The target is a putative peroxidase from Pseudomonadota.

Target sequence: MAVIKDGVDAGGSYVFVQRWEHNLKQLNRMSVHDQEMMIGRTKEANEEIDGDERPETSHLTRVDLKEDGKGLKIVRQSLPYGTASGTHGLYFCAYCARLHNIEQQLLSMFGDTDGKRDAMLRFTKPVTGGYYFAPSLDNLMAL

Starting minibinder: NRVLKLAKKAAKYMPGMSLDQKGIVSAILAAFFIQLEEEDEDEDEEVKRRKWRKLVRFLRKLLGGDDDEDFFSF

The predicted pose of the binder on its target:
């Protein structure tokens, strides 16, 4: 899923890295219920809220995408960050053998598929980002 | 864990990096981990998850992330 299987780039991965900066004051004004509806999970148990019980703009709904009945899968691992000056956010990090899967999730989040934007945009914004190619570690070390 | 060793070496250069550079380096290190673990069909999945959590915890610490931010991760 995250690793290219064929060709000269076999063993490599496409990587998308986007730094997001959080407005914690806006976030802290939201009730727990509103935060749960925004994310699509319960806060205490971190359990997925059923699709008919969460808004179309909840983050979980925006990234739960399918094509031809099959899920558009990516590997995701966000990395929270903070500075001594008080800036807080995360690095959105996505990994896939196919750029298409990453691109479609971003289009959904920003409203380019249906005009509905991810609710998380109420408290966080992307500030920088780009696509990168990570060759296999063995190929990189062989250089 | 090859990638954790590489991450520890890279950490020596991170104080001189911008926030964007730190994120890119961290993401590329995680990509290497994913590549190696997808190739290892014999390793137990629980061992893979423990190695992954170690790497992620190390990177989060380098980046100054708060433990309470996991709910808002996407």

Nothing here is measured: every structure and every effect on binding is a model's prediction.

## Round 1: G23D, E38L, L59V

The starting design is the first baseline. In the binder's second helix, G23 grazes target V17 and Y91, and E38 rests on target V3. In its third helix, L59 meets target L79. Does the G23D, E38L, L59V variant bind less well?

Result: Yes, far less well, the model predicts. No reliable complex emerges, and the baseline stays. Aspartate may not fit where glycine sits so near the target, but any of the replacements could be responsible.

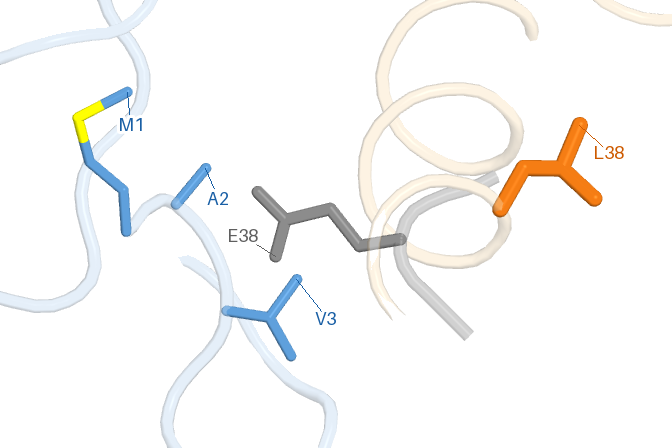
E38L laid onto the baseline's pose near target M1, A2 and V3, with the old side chain gray, the new one orange and the target blue. Dashes in these pictures mark polar contacts in a single prediction; some don't hold up in repeat predictions, and the text doesn't count them.

## Round 2: R2K, A27L, L63F

Binder R2, in the first helix, brushes target L137. A27, in the second, sits against target V17 and C93, while L63, in the third, nestles among target L79, Y81 and Y91. Do R2K, A27L and L63F make a weaker binder?

Result: Yes, a far weaker one in prediction, with no dependable placement on the target. Enlarging the side chains at 27 and 63 may overfill close-fitting sites.

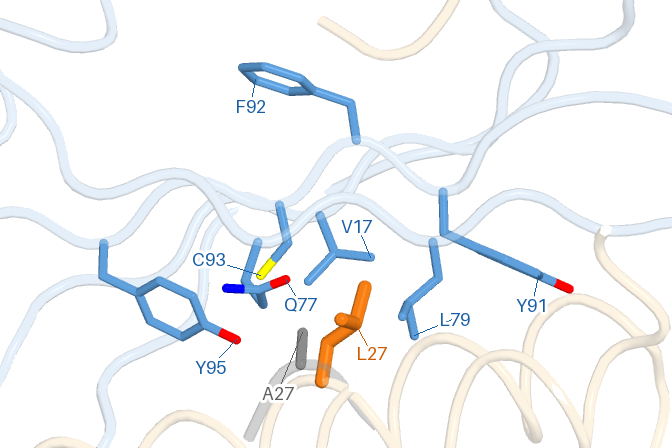
A27L among target V17, C93 and Y95.

## Round 3: D20S, I34V, E38V, F74T

Binder D20 forms a salt bridge with target R19, I34 touches target V75 and Y95, and E38 meets target V3. F74, ending the binder's tail, fills a pocket lined by target W20, H59, L90, F92, M109 and M120. Are D20S, I34V, E38V and F74T harmful or helpful?

Result: Very harmful, apparently: the model cannot settle on a complex. Losing both a charge pair and a buried ring could explain it.

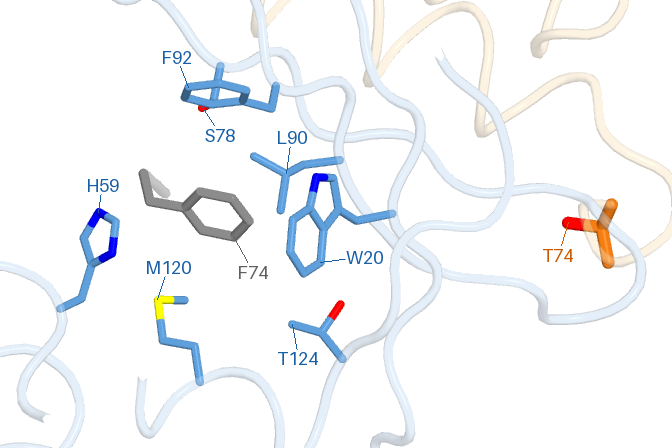
F74T laid onto the baseline's pose among target W20, H59, L90 and F92.

## Round 4: A30I, W52F, D70E, F71W

Binder A30, in the second helix, touches target Y95, and W52, in the third, hydrogen-bonds to target Q77. In the tail, D70 skims target R41, and F71 lies along target Q35, E36, I39 and R41 through K43. Would the A30I, W52F, D70E, F71W variant be preferred over the baseline?

Result: Yes, it is predicted to bind better and becomes the baseline. I30 reaches target Q77 and L79 as well as Y95. W71 adds target N46 and a hydrogen bond to the T42 backbone. F52 keeps only its packing against Q77, and E70 hardly engages. Fuller packing plausibly helps, though no single replacement can take the credit.

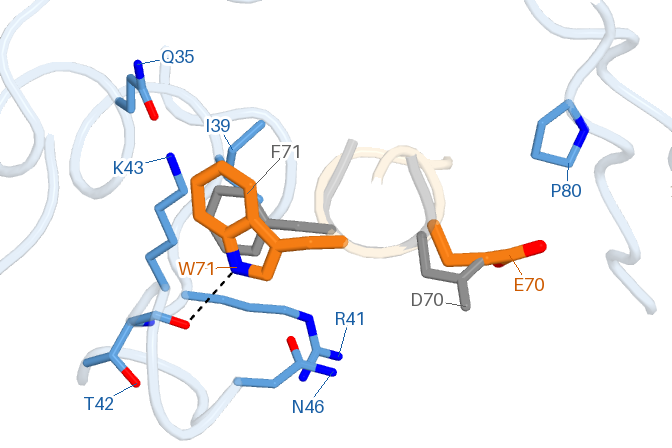
F71W and D70E near target I39, T42, K43, N46 and P80.

## Round 5: E39K, V47E, W71F, F72L

Binder E39 and V47, in the second and third helices, have no lasting target contact. W71 lies against target I39 and its neighbors, and F72 against target H22, L27, I39 and F123. What do E39K, V47E, W71F and F72L do to affinity?

Result: There is no discernible effect on predicted affinity, so the baseline stays. K39 pairs with target D138, E47 remains uninvolved, F71 covers much the same patch, and L72 retains only L27 and F123. Gains and losses may cancel.

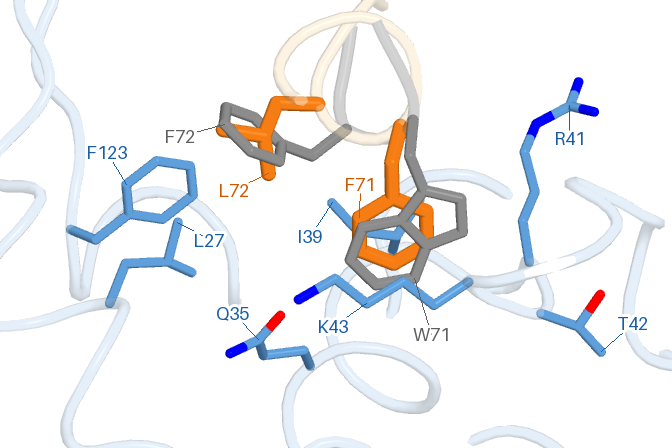
W71F and F72L beside target L27, I39, K43 and F123.

## Round 6: A27G, F72Y, F74L

Binder A27 touches target V17 and C93, F72 lies between target H22 and F123, and F74 occupies the W20 pocket. Does the A27G, F72Y, F74L variant bind less well than the baseline?

Result: No, about as well in the model, and it is not adopted. G27 loses its packing but keeps a backbone hydrogen bond to target Y95. Y72 preserves the ring's contacts, and L74 retains the pocket apart from M109. These conservative swaps seem tolerable together.

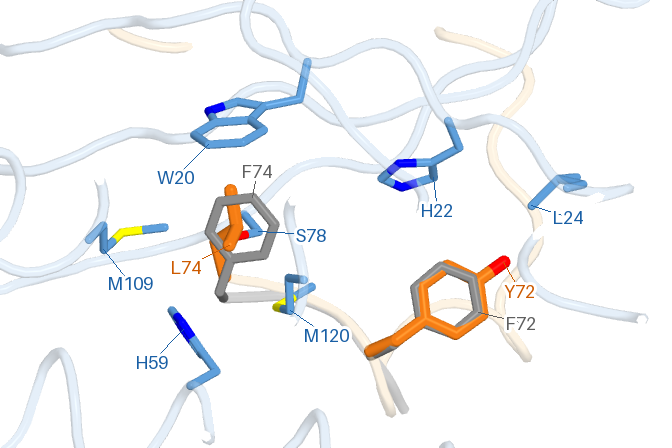
F74L and F72Y near target W20, H22, H59 and M120.

## Round 7: W71E

Binder W71 spreads across target Q35, I39, T42, K43 and N46. Does W71E make a weaker binder?

Result: Yes, predicted binding weakens, and the replacement is dropped. E71 touches only K43, and neighboring binder F72 loses target I39. The patch probably needs a broad ring, even with a lysine available to attract glutamate.

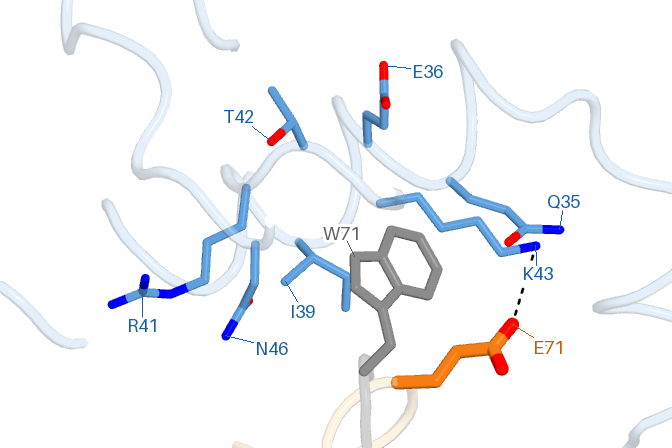
W71E beside target Q35, I39, T42 and K43.

## Round 8: R60M

Binder R60, in the third helix, leans on target P80. Is R60M harmful or helpful?

Result: Neither, apparently; the computed outcome is about the same, and R60 stays. Methionine makes the same contact, suggesting that the side chain's hydrocarbon portion matters more than its charge.

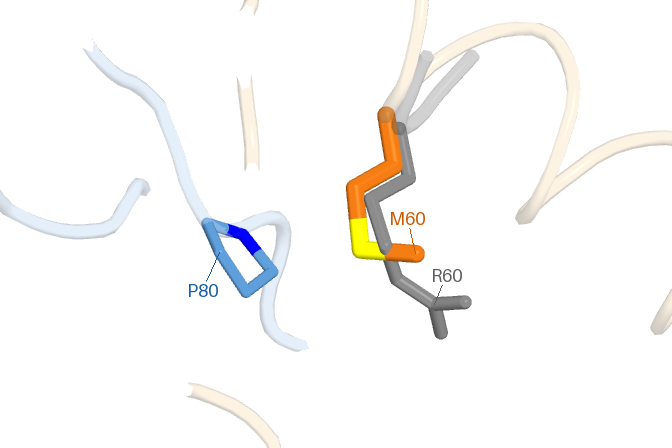
R60M against target P80.

## Round 9: L19F, Q35N, D66I, F74Q

In the binder's second helix, L19 touches target R19, Y81 and T83, and Q35 hydrogen-bonds to the target backbone at G11, A134 and P135. In the tail, D66 grazes target P80 and F74 fills its pocket. Would the L19F, Q35N, D66I, F74Q variant be preferred?

Result: No, the baseline is predicted to bind far better, and the variant finds no convincing position. Asparagine may fall short of the backbone partners, and glutamine is polar for such an oily pocket.

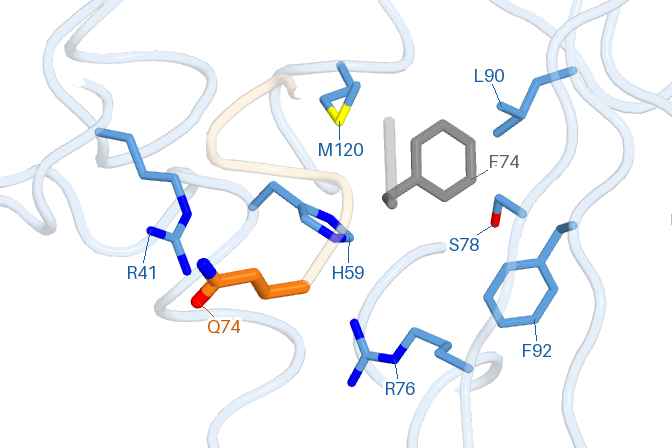
F74Q laid onto the baseline's pose among target H59, L90, F92 and M120.

## Round 10: F74L

Binder F74 contacts target W20, H59, L90, F92, M109 and M120. How does F74L alone affect affinity?

Result: Predicted affinity shows no clear change, and F74 stays. Leucine again misses M109 but keeps the other partners and the backbone hydrogen bond to target S78. The pocket seems to need hydrophobic bulk more than an aromatic ring.

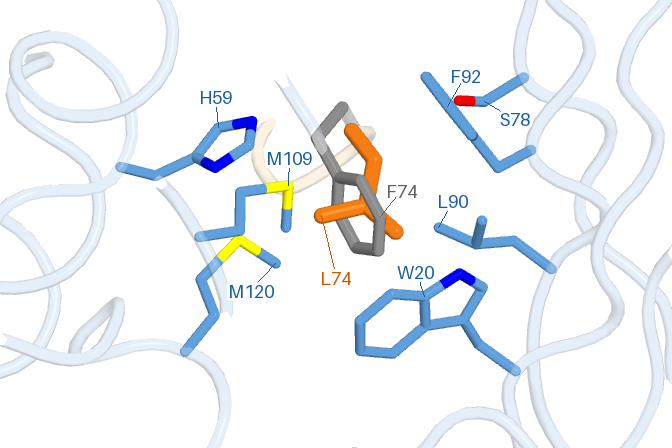
F74L among target W20, L90, F92 and M109.

## Round 11: F52W

Binder F52 rests against target Q77. Does the F52W variant, restoring the original residue, bind less well?

Result: No, it is expected to bind about as well, and F52 stays. Tryptophan regains its hydrogen bond to Q77, while the tail loses a little contact elsewhere. Either ring serves, so round 4's gain probably comes from its other replacements.

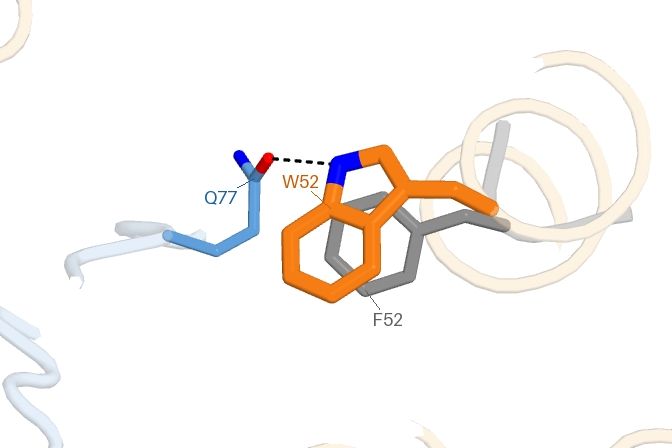
F52W beside target Q77.

## Round 12: F52L, L63R, E70D

Binder F52 meets target Q77, L63 sits among target L79, Y81 and Y91, and E70 skims target P80. Do F52L, L63R and E70D make a weaker binder?

Result: Yes, weaker in prediction, so none is kept. L52 scarcely reaches Q77, and D70 remains marginal. R63 hydrogen-bonds to the P80 backbone but loses Y81 and the backbone pairing with target G82. Poorer packing at 52, a charge in the nonpolar site at 63, or both may be the cause.

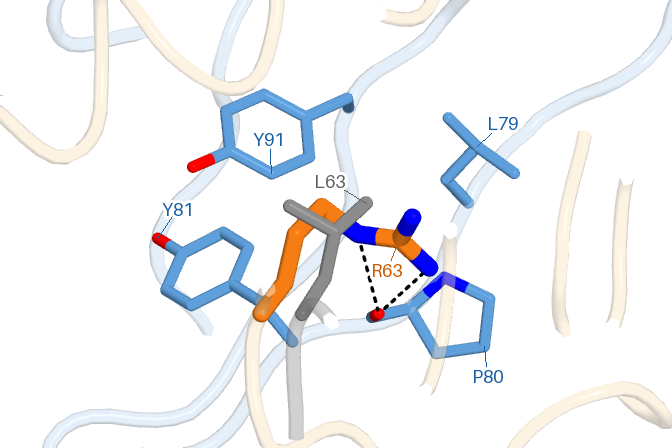
L63R among target L79, P80, Y81 and Y91.

## Round 13: L63F

Binder L63 fits against target L79, Y81 and Y91, while it and binder G64 pair with the backbone of target G82. Is L63F alone harmful or helpful?

Result: Very harmful, according to the model, and L63 stays. F63 loses Y91, G64 loses its bond to G82, and binder I30 parts from L79. The rigid ring probably disturbs a site shaped for leucine, which could also account for round 2.

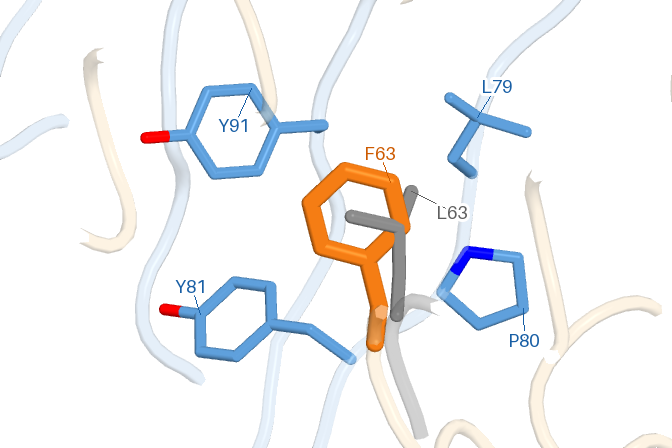
L63F beside target L79, Y81 and Y91.

## Round 14: I28F, F32Y, E39R

Along the binder's second helix, I28 touches target V15, F32 now only brushes target P135, and E39 has no stable partner. Would the I28F, F32Y, E39R variant be preferred?

Result: Yes, its predicted binding is better, making it the baseline. F28 shifts to target Y132, F133 and A134. Y32 meets A134 and hydrogen-bonds to the P135 backbone, and R39 forms a salt bridge with target D138. Removing a negative charge near D138 may help, although E39K brings no net gain in round 5's combination.

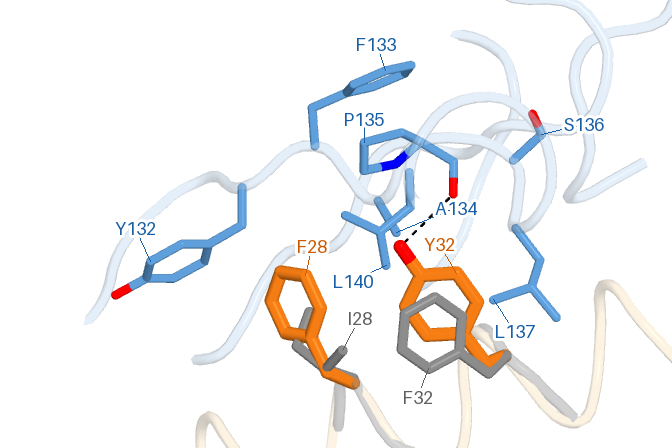
F32Y and I28F along target Y132, F133, A134 and P135.

## Round 15: D20N, R39M, F74I

Binder D20 and R39 form salt bridges with target R19 and D138, respectively, and F74 fills the W20 pocket. What do D20N, R39M and F74I do to affinity?

Result: Predicted affinity decreases, and the baseline stays. N20 hydrogen-bonds to target R19 and T128 but has no charge, and M39 loses D138. I74 loses target L90 and T124, and its backbone bond moves from S78 to R76. The missing charge pairs and the altered pocket fit are both plausible causes.

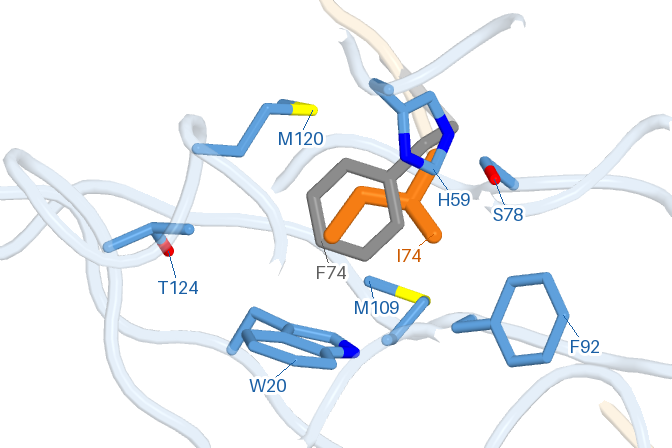
F74I among target W20, H59, F92 and M120.

## Round 16: L19D

Binder L19 touches target R19, Y81 and T83, and its backbone hydrogen-bonds to target Y91. Does the L19D variant bind less well?

Result: No, it is predicted to bind better and becomes the baseline. D19 keeps R19 and the backbone bond but gives up Y81 and T83. The contacts do not explain the gain. Attraction to the arginine is possible, though no salt bridge appears.

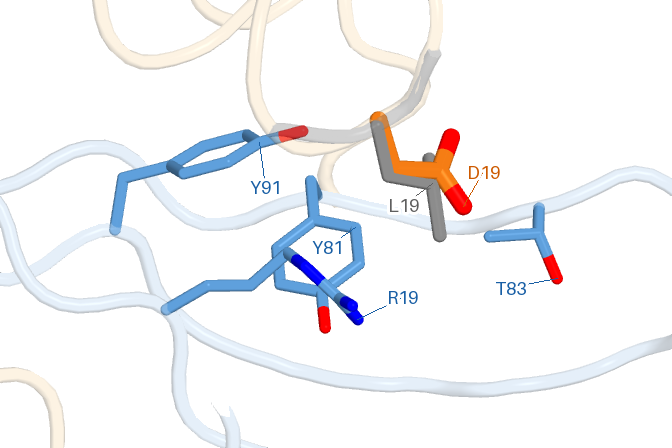
L19D near target R19, Y81, T83 and Y91.

## Round 17: Q35E, L59I, L63A

Binder Q35 hydrogen-bonds to the target backbone at G11 and A134. L59 touches target L79, as does L63, which also meets Y81 and Y91. Do Q35E, L59I and L63A make a weaker binder?

Result: Yes, far weaker in the model, and all are discarded. E35 trades its original hydrogen bonds for one to the target L137 backbone, while I59 and A63 hardly reach the target. Glutamate cannot donate to backbone carbonyls as glutamine does, and the hydrophobic site is probably left underfilled.

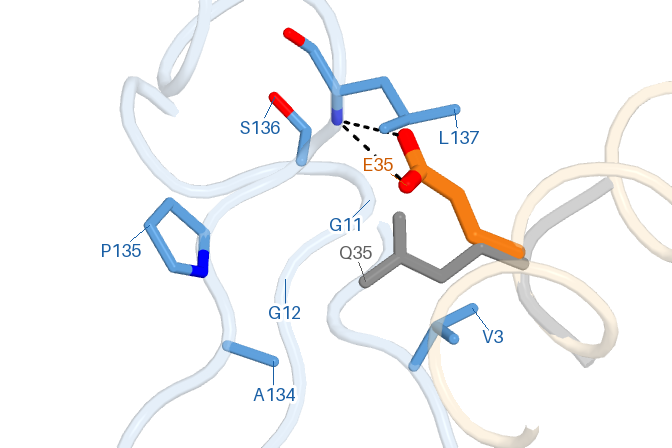
Q35E near target G11, A134, S136 and L137.

## Round 18: F28I

Binder F28 lies against target Y132, F133 and A134. Is the reversal F28I harmful or helpful?

Result: Neither, apparently, as predicted binding is about level, and F28 stays. Isoleucine returns to target V15. Either hydrophobic arrangement seems adequate, pointing to Y32, R39 or both for round 14's gain.

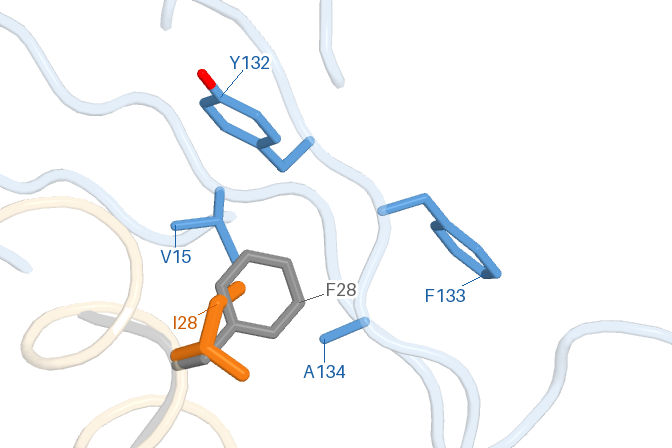
F28I beside target V15, Y132, F133 and A134.

## Round 19: W71Q, S73I, F74R

In the binder's tail, W71 covers target Q35, I39 and K43, S73 grazes target P80 and L90, and F74 fills its pocket. Would the W71Q, S73I, F74R variant be preferred?

Result: No, the baseline is predicted to bind better and stays. Q71 makes only a backbone hydrogen bond to target N46, while I73 finds target F123. R74 loses the pocket contacts and approaches the like-charged target R41. Giving up both rings likely outweighs the new contacts.

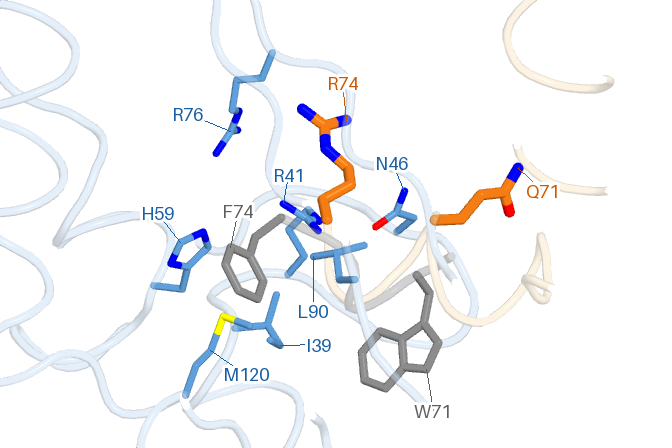
F74R and W71Q near target I39, R41, N46 and H59.

## What this target wants

The best design comes from round 16 and carries L19D, I28F, A30I, F32Y, E39R, W52F, D70E and F71W. It is predicted to bind far better than the start, with a confidently modelled interface.

Final sequence: NRVLKLAKKAAKYMPGMSDDQKGIVSAFLIAYFIQLEERDEDEDEEVKRRKFRKLVRFLRKLLGGDDDEEWFSF

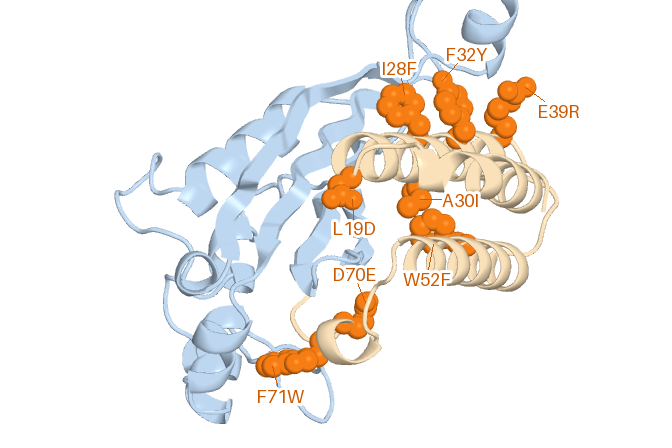
The final complex, with the target pale blue, the binder pale orange and side chains that differ from the start as orange spheres.

Along the binder's second helix, the predictions favor aspartates at 19 and 20 beside target R19, a small residue at 27, and hydrophobic side chains at 28 and 30. They also favor Y32 and Q35 against the target's backbone, and R39 opposite target D138. Apart from D19 and the flexibility at 28, these preferences rest on grouped replacements.

In the third helix, the clearest predicted requirement is leucine at 63, against target L79, Y81 and Y91. Phenylalanine there is costly by itself, and variants containing arginine or alanine also fare worse. Position 52 accepts either phenylalanine or tryptophan, and 60 needs no charge.

In the tail, the predictions favor an aromatic ring at 71, a bulky, largely hydrophobic residue at 72, and phenylalanine or leucine at 74 in the target's W20 pocket. They argue against crowding the site at 63 and against polar or charged side chains at 71 and 74.